# Designing a minibinder against 7,8-dihydroneopterin aldolase

How does a small helical protein grip a surface that is part charged, part oily and part bare backbone? That is the problem posed by this site on 7,8-dihydroneopterin aldolase from Bacteroidota. A short helix sets glutamates beside isoleucines, and a nearby loop carries glycines, asparagines and a lysine. Any polar group the binder covers gives up water and needs a suitable partner in return.

The target sequence: MTTITIEGMEFYAPIGHFEEEQIIGTYFEVDLSFEVHTDNAEISDNLNDTVDYSRVYRIIKSIMTEKCNLLEHVCHKILTTITKEFNEIQSAKVKVSKLNPAMGGKINRVSVEKLFHI

The starting minibinder: HHHHHHHNQQNYYQYLLQERNFMTRARMFQALLELYRDSDDPAEKRRLYQVARKAVQRWYRNLLREAEEDDSPQIRFYIQQVREYMEELERLQ

Here is the predicted structure of the unmutated complex.
């Protein structure tokens, strides 16, 4: 069982509760980790025997372009889509962070983290 | 010696965070005004005006609340800048 991590994926996206956030957009960071069996890829050194990281990124990029109110819903969409596309995935964790949120105070980011398990 | 360096890093980080938060909101407000000025549709202009007004009022209230906990020259300057943005918006009707 191997953990694969894609960290620091940056997006400018129309996601948020406030109307100006959906009109103008704001900055987000997405971190994803998932566990897969990589026994074949470890032996074969073949890219086709592991999860294609570029496909994972493209799926997340597409999801981030959709208007949405809640970070929780974004996390849900990412996990459900990724685990459907890659049935090899045994578990996954996604964190979606809104940078410089409009909530007052000295807050660098607000994040929602969600887990998936088989 | 190391105490001074560590405190300066934290103070500098807090200053930059506050500046970045301000600049993010200012860019968003100015983008709303640009969309307002570029629109030929009176109904769209009215909606954009109301969105901008709600956004800047929320921003102002948040700064006032922050100042109650951590009143500083930096936050007082931002409050004054946001007041000027609110006045600019009022002139647009």
């Amino acid at each position: 069982m191997t953990t694969i991590t894609i960290e620091g994926m940056e997006f400018y996206a129309p996601i948020g509760h406030f109307e100006e956030e959906q009109i103008i957009g704001t900055y987000f960071e997405v971190d994803l980790s998932f566990e897969v069996h990589t026994d074949n890829a470890e032996i074969s050194d073949n890219l086709n025997d592991t999860v294609d990281y570029s496909r994972v990124y493209r799926i997340i990029k597409s999801i981030m372009t959709e208007k949405c109110n809640l970070l929780e819903h974004v996390c849900h969409k990412i996990l459900t889509t990724i685990t459907k596309e890659f049935n090899e995935i045994q578990s996954a964790k996604v964190k979606v962070s809104k940078l410089n949120p409009a909530m007052g105070g000295k807050i660098n980011r607000v994040s929602v983290e969600k887990l998936f398990h088989i | 010696h190391h105490h001074h360096h560590h405190h300066n890093q934290q103070n500098y980080y807090q200053y930059l965070l506050q500046e970045r938060n301000f600049m993010t909101r200012a860019r968003m407000f100015q983008a709303l005004l640009e969309l307002y000025r570029d629109s030929d549709d009176p109904a769209e202009k009215r909606r954009l005006y109301q969105v901008a007004r709600k956004a800047v009022q929320r921003w102002y209230r948040n700064l006032l609340r922050e100042a109650e906990e951590d009143d500083s020259p930096q936050i007082r300057f931002y409050i004054q800048q946001v007041r000027e943005y609110m006045e600019e918006l009022e002139r647009l009707q």

At the outset, the binder's first helix runs from the target's Asn100–Asn108 loop to its Ile24. The second helix faces target Glu19 and Glu20 and reaches the loop glycines. All structures and binding effects here are computed rather than measured, and they may be mistaken. Each trial mutates the parent, the best design so far, and is compared with it.

## 1. R25N

Binder Arg25 sits in the first helix, facing the target loop. What happens if it becomes a shorter, neutral asparagine?

Result: R25N is computed to be favorable and enters the parent. The arginine hydrogen-bonds to the backbone of target Asn100 and Pro101, whereas the asparagine keeps only the contact with target Ala102. Its neighbors take over: binder Asn21 now bonds to the target backbone at Pro101 and Met103, and binder Thr24 does so at Asn100. Binder Arg20 loses its bond to target Asn108, but the shorter side chain plausibly lets the helix settle against the loop.

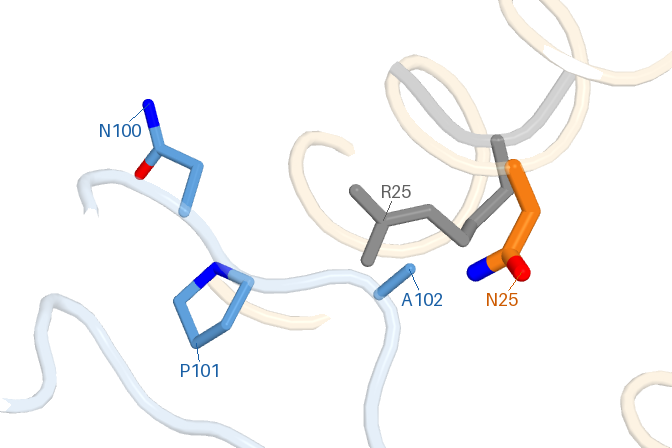
R25N, with the old side chain in gray, the new one in orange, and target Asn100, Pro101 and Ala102 in blue. Throughout, dashed lines are the polar contacts of just the one model drawn; some don't hold up in repeat predictions, and the text doesn't count them.

## 2. T24L

How does leucine fare in place of the binder's adjacent threonine?

Result: T24L is computed to be strongly unfavorable, so the parent stands. Leucine rests against target Asn100 but has no hydroxyl to bond with its backbone. Binder Asn21 also loses its bond to target Pro101. New bonds from binder Arg20 to target Asn100 and Asn108 apparently cannot compensate.

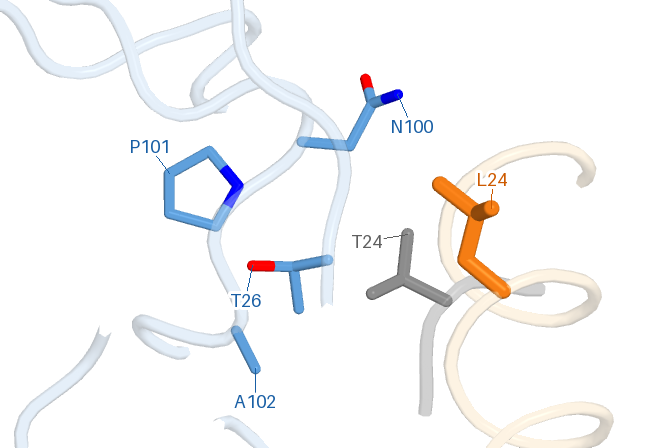
T24L beside target Thr26, Asn100, Pro101 and Ala102.

## 3. N21I, R27D and R58V

What follows from N21I and R27D in the first helix, together with R58V in the second?

Result: The combination is computed to be strongly unfavorable and is dropped. No reliable placement emerges, so only the parent's contacts offer clues. There, binder Asn21 bonds to the loop backbone, binder Arg27 bonds to target Tyr12, Gly25 and Thr26, and binder Arg58 forms a salt bridge with target Glu20. Each replacement removes the chemistry involved, and any could be responsible.

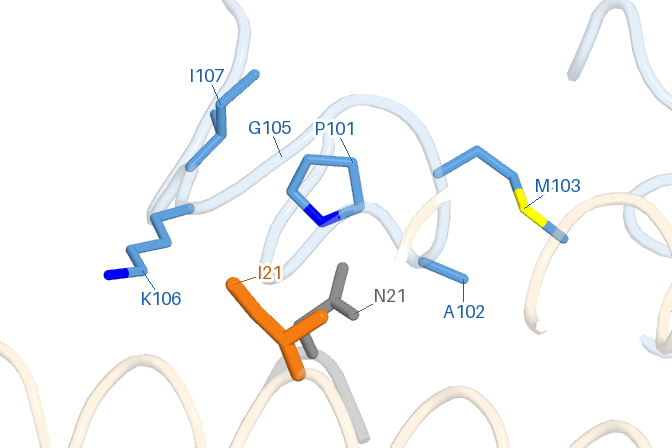
N21I among target loop residues including Pro101, Met103, Gly105 and Ile107.

## 4. N21L, R47I and V51T

Suppose N21L is joined by R47I and V51T, both opposite the target's acidic helix. What is the effect?

Result: These mutations are computed to be highly unfavorable, leaving the parent unchanged. Binder Leu21 only grazes the loop and cannot hydrogen-bond through its side chain. Binder Ile47 gives up the salt bridge to target Glu19, although binder Thr51 adds a hydrogen bond to that glutamate. The polar losses probably outweigh this gain.

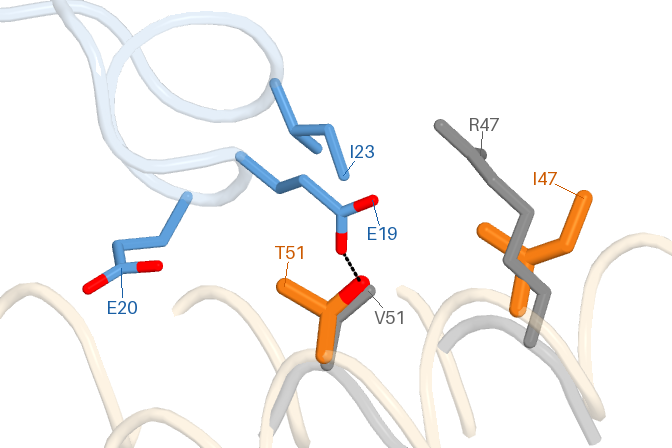
V51T and R47I with target Glu19, Glu20 and Ile23.

## 5. R27K, R47G and V51E

What if R27K and R47G replace arginines while V51E introduces an acid?

Result: The variant is computed to be strongly unfavorable and is set aside. Its bound arrangement is uncertain, which makes any explanation tentative. Lysine retains the charge of binder Arg27 but lacks its broad hydrogen-bonding group. Glycine cannot pair with target Glu19, and binder Glu51 would bring negative charge close to target Glu19 and Glu20.

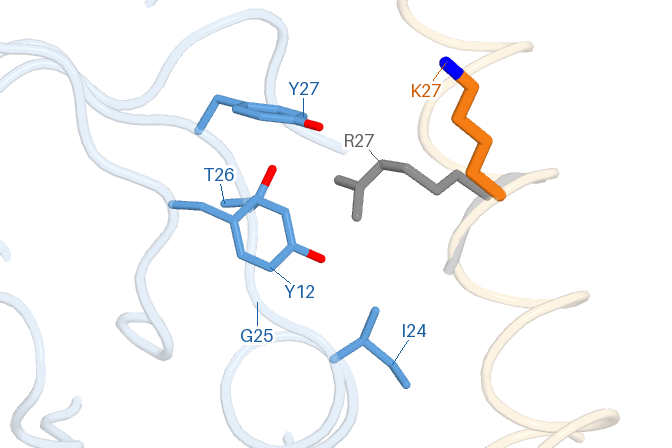
R27K overlaid on the parent's pose, near target Tyr12, Gly25, Thr26 and Tyr27.

## 6. R20E, M28L and E66Y

How does the design respond to R20E and M28L in the first helix, plus E66Y in the second?

Result: The response is computed to be strongly unfavorable, and none of the mutations is kept. The contacts do not explain why. Binder Glu20 still meets target Asn100, and binder Tyr66 gains a hydrogen bond to target Lys106. Binder Leu28 loses methionine's contact with target Glu21 but stays against the target's Glu20 and Ile24.

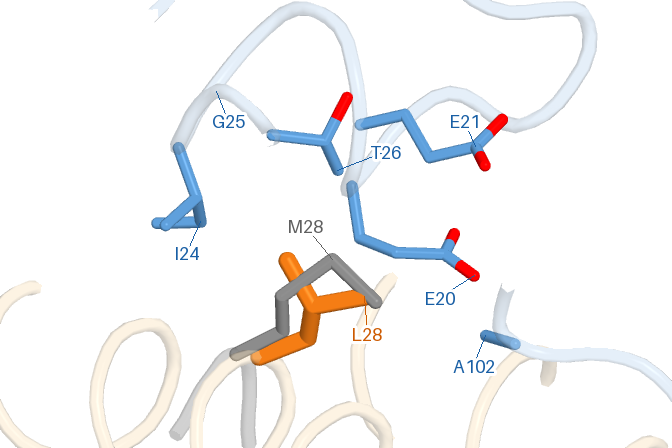
M28L near target Glu20, Glu21 and Ile24.

## 7. R27E, M28I and R47Y

What comes of combining the charge reversal R27E with M28I and R47Y?

Result: Together they are computed to be highly unfavorable, and the parent remains. Binder Glu27 makes no lasting contact where arginine bonds to target Tyr12, Gly25 and Thr26. Binder Ile28 still touches target Ile24, while binder Tyr47 replaces the salt bridge to target Glu19 with a hydrogen bond. The binder shifts and sheds contacts with target Lys106 and Asn108, suggesting that one or both arginines help position it.

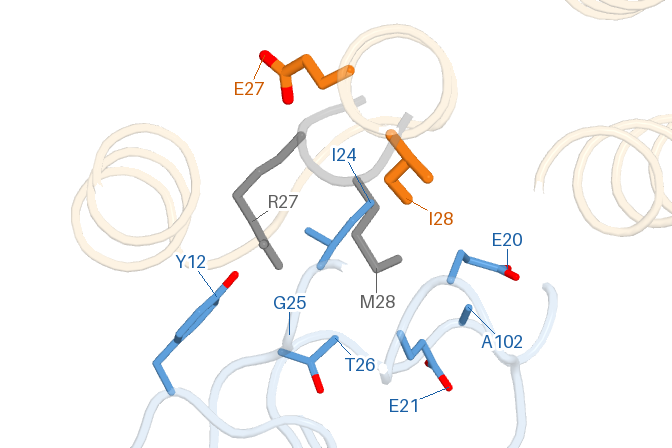
M28I and R27E with target Tyr12, Glu20, Ile24 and Thr26.

## 8. Q18Y

Binder Gln18 lies against target Lys106. What does tyrosine do there?

Result: Q18Y is computed to be strongly unfavorable and is discarded. The ring still meets the lysine, but the lysine's salt bridge with binder Asp70 disappears. Binder Leu17 also leaves target Asn108, and binder Asn21 loses its bond to target Pro101. The added bulk seems to disturb its neighbors.

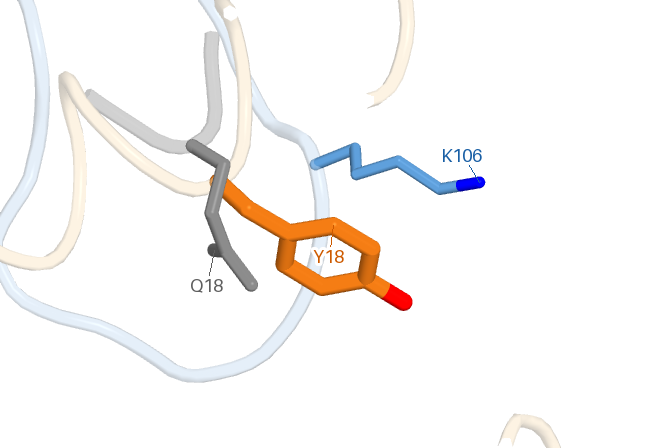
Q18Y beside target Lys106.

## 9. T24N, M28I and A31G

What is the combined effect of T24N, M28I and A31G, on successive turns of the first helix?

Result: The set is computed to be roughly neutral and is not adopted. Binder Asn24 preserves the backbone bond to target Asn100 and adds a bond to target Thr26. Binder Ile28 stays against target Ile24, but binder Gly31 hardly reaches it, and binder Asn21 loses its bond to target Met103. Gains and losses may cancel. Compared with T24L, this suggests that binder position 24 benefits from a hydrogen-bonding side chain.

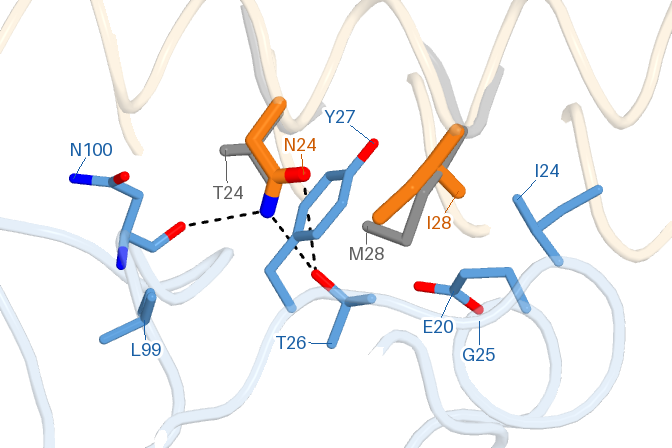
M28I and T24N near target Glu20, Ile24, Thr26 and Asn100.

## 10. Y13R, N25A and R47K

Where do Y13R and N25A in the first helix, with R47K in the second, take the design?

Result: This combination is computed to be favorable and becomes the parent. Binder Arg13 has no persistent partner, binder Ala25 just brushes target Ala102, and binder Lys47 maintains the salt bridge to target Glu19. Binder Asn21 exchanges its backbone bond at target Met103 for bonds at Gly105 and Ile107, while binder Leu32 loses some packing. Shrinking binder position 25 may again help the loop fit, though its effect is not isolated.

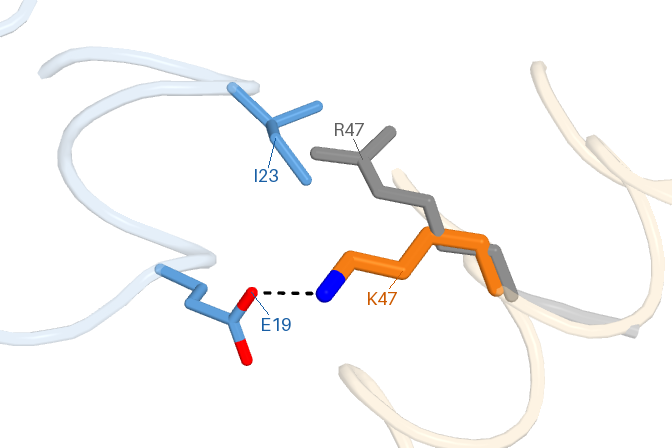
R47K with target Glu19 and Ile23.

## 11. L17D

What happens when binder Leu17, at the end of the target loop, becomes aspartate?

Result: L17D is computed to be about neutral, so the parent keeps leucine. Aspartate retains contact with target Asn108 but not Lys106. Elsewhere, binder Phe22 and Asn62 pick up target Met103, while binder Asn21 loses contacts with target Asn100 and Gly105. The trade appears even.

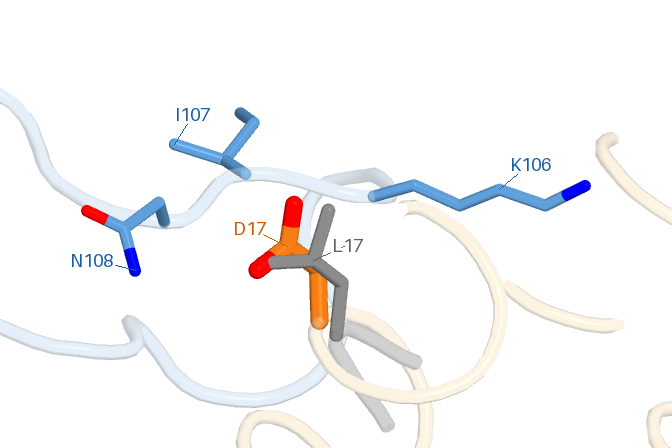
L17D beside target Lys106, Ile107 and Asn108.

## 12. L17D, R20K and Q50R

How does L17D fare alongside R20K and the second-helix mutation Q50R?

Result: The trio is computed to be favorable, and all three pass into the parent. Binder Asp17 lies along target Lys106, Ile107 and Asn108, hydrogen-bonding to the last. Binder Lys20 stays against target Asn100. Binder Arg50, at a previously unengaged position, takes over the salt bridge to target Glu19 from binder Lys47. Since L17D alone changes little, the gain seems to require at least one of its companions.

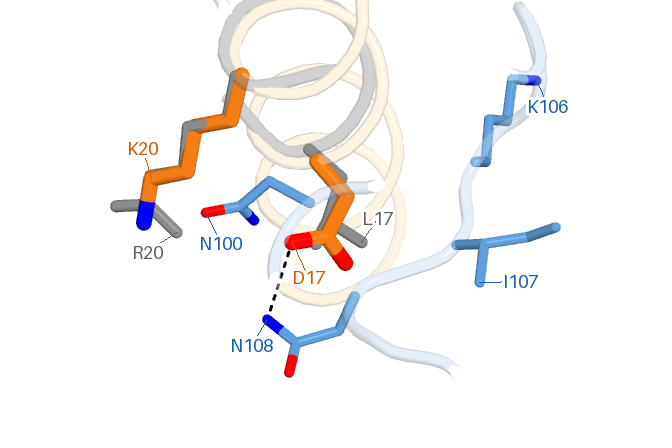
L17D and R20K with target Asn100, Lys106, Ile107 and Asn108.

## 13. D17F, N21R and E66L

These positions all face the target loop. What do D17F, N21R and E66L do together?

Result: They are computed to be strongly unfavorable and are left behind. Binder Phe17 loses the bond to target Asn108, and binder Leu66 no longer lies on the loop glycines. Binder Arg21 keeps the backbone bond to target Gly105 but not Ile107. Binder Gln14, Tyr15 and Gln18 all part from target Lys106, suggesting a poorer fit along the loop.

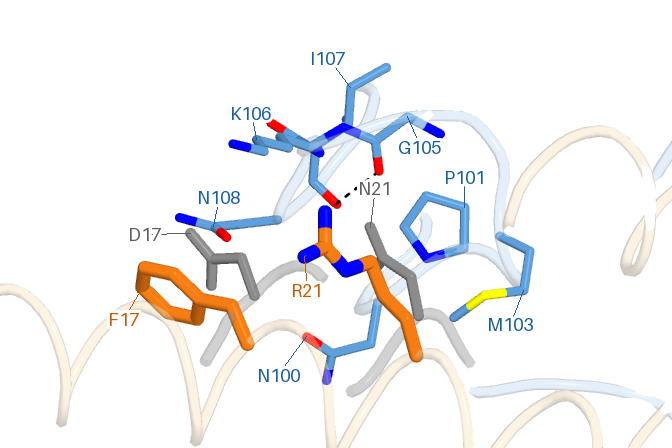
N21R and D17F near target Asn100, Gly105, Lys106, Ile107 and Asn108.

## 14. T24N, V51R and E66K

What if T24N accompanies extra positive charge on the second helix, from V51R and E66K?

Result: The change is computed to be highly unfavorable, and the parent is retained. The binder cannot be placed with confidence. T24N is tolerated in trial 9, so suspicion falls more on the others. Binder Val51 normally nestles against target Glu19, Glu20 and Ile23, where arginine may be too large despite its complementary charge.

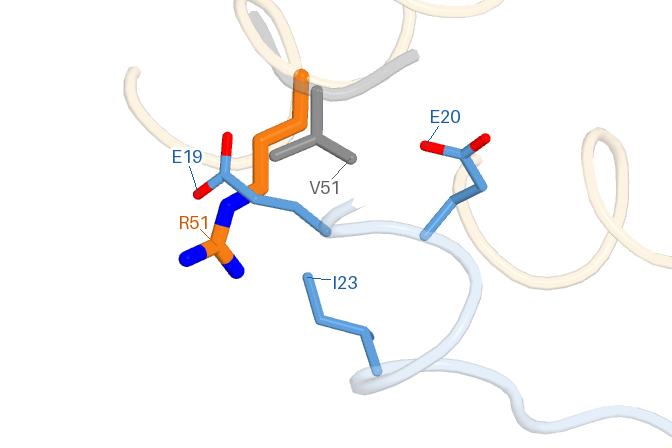
V51R overlaid on the parent's pose, with target Glu19, Glu20 and Ile23.

## 15. Y15W, K20S and V51R

How does V51R behave with Y15W and K20S in the first helix?

Result: This set is also computed to be strongly unfavorable and is dropped. Again there is no dependable bound structure. In the parent, binder Tyr15 touches target Lys106 and binder Lys20 touches target Asn100, so either change could matter. The recurrence of V51R makes it a suspect without proving the case.

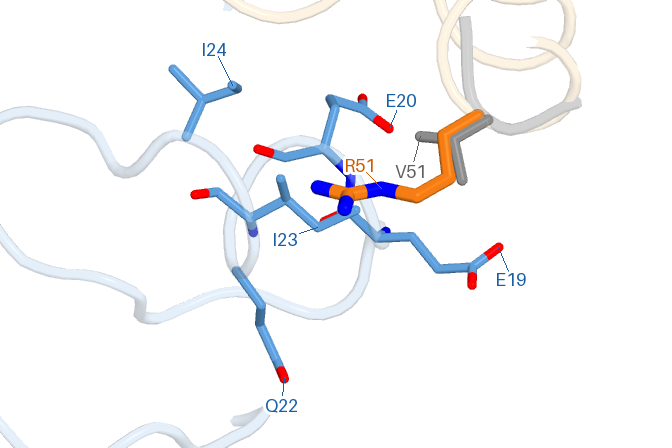
V51R superimposed on the parent's pose, near target Glu19, Glu20, Gln22, Ile23 and Ile24.

## 16. D70A

Binder Asp70 sits in a loop after the second helix. What is the effect of trimming it to alanine?

Result: D70A is computed to be unfavorable, so aspartate stays. The salt bridge to target Lys106 vanishes, and binder Gln14 and Tyr15 lose touch with that lysine too. New contacts with target Pro101 and Met103 do not appear to make up the difference. The charge pair probably holds the lysine where other residues can meet it.

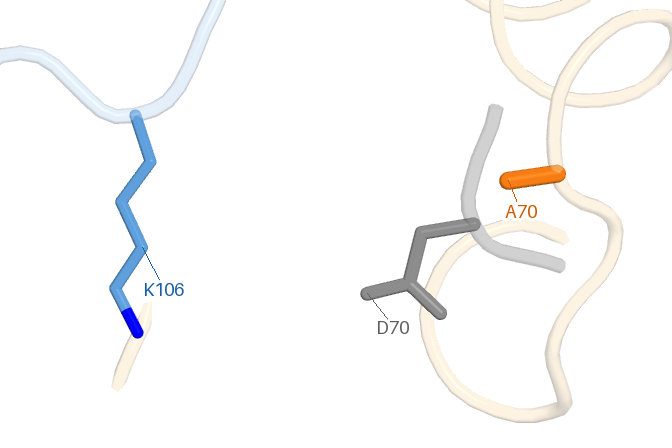
D70A with target Lys106.

## 17. Q18N, K20Y and L32Y

What do Q18N, K20Y and L32Y, spread along the first helix, do to the design?

Result: The mutations are computed to be strongly unfavorable, and the parent is unchanged. No trustworthy arrangement is found. Asparagine may be too short to reproduce the bond from binder Gln18 to the backbone of target Gly104, or the tyrosines may crowd target Asn100 and Ile24.

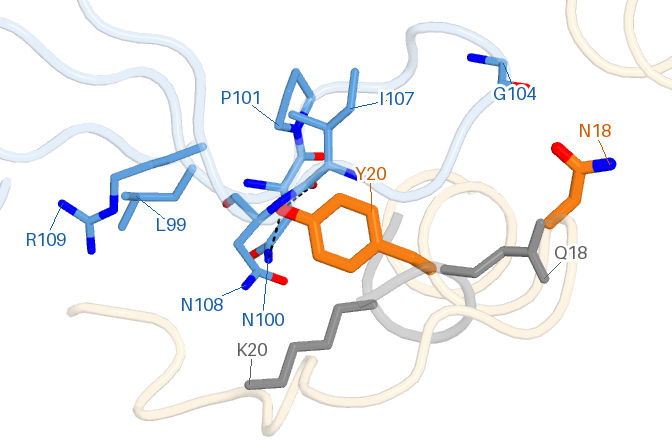
K20Y and Q18N near target Asn100, Gly104, Ile107 and Asn108.

## The final design

The best design is the parent from trial 12, computed to be far more favorable than the start. It carries Y13R, L17D, R20K, R25A (by way of asparagine), R47K and Q50R, and its interface is predicted with confidence.

Its sequence: HHHHHHHNQQNYRQYLDQEKNFMTAARMFQALLELYRDSDDPAEKRKLYRVARKAVQRWYRNLLREAEEDDSPQIRFYIQQVREYMEELERLQ

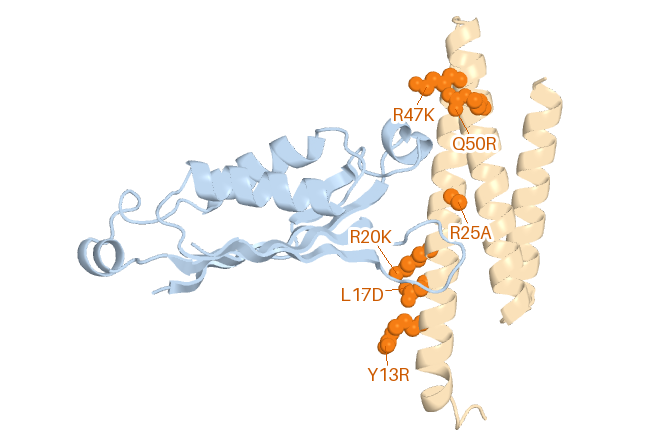
The whole final complex, with the target in pale blue, the binder in pale orange, and side chains that differ from the start as orange spheres.

## What this target wants from a binder

Along the target loop, the predictions favor modestly sized polar side chains that bond to backbone: binder Gln18, Asn21 and Thr24. A small residue at binder position 25 seems to give them room. They also favor an acid at binder position 70 to pair with target Lys106, while binder Asp17 can bond to target Asn108.

Across the rest of the site, the favored design uses binder Arg27 to engage target Tyr12, Gly25 and Thr26. Binder Arg50 and Arg58 pair with target Glu19 and Glu20, respectively. Nonpolar binder Met28, Ala31 and Leu32 cover target Ile24, and compact binder Val51 fits beside target Ile23.

Single mutations argue against tyrosine at binder position 18, leucine at 24, arginine at 25 and alanine at 70. The predictions also favor keeping binder Asn21, Arg27 and Val51: every variant replacing one is computed to be strongly unfavorable, although each carries other mutations that may share the blame.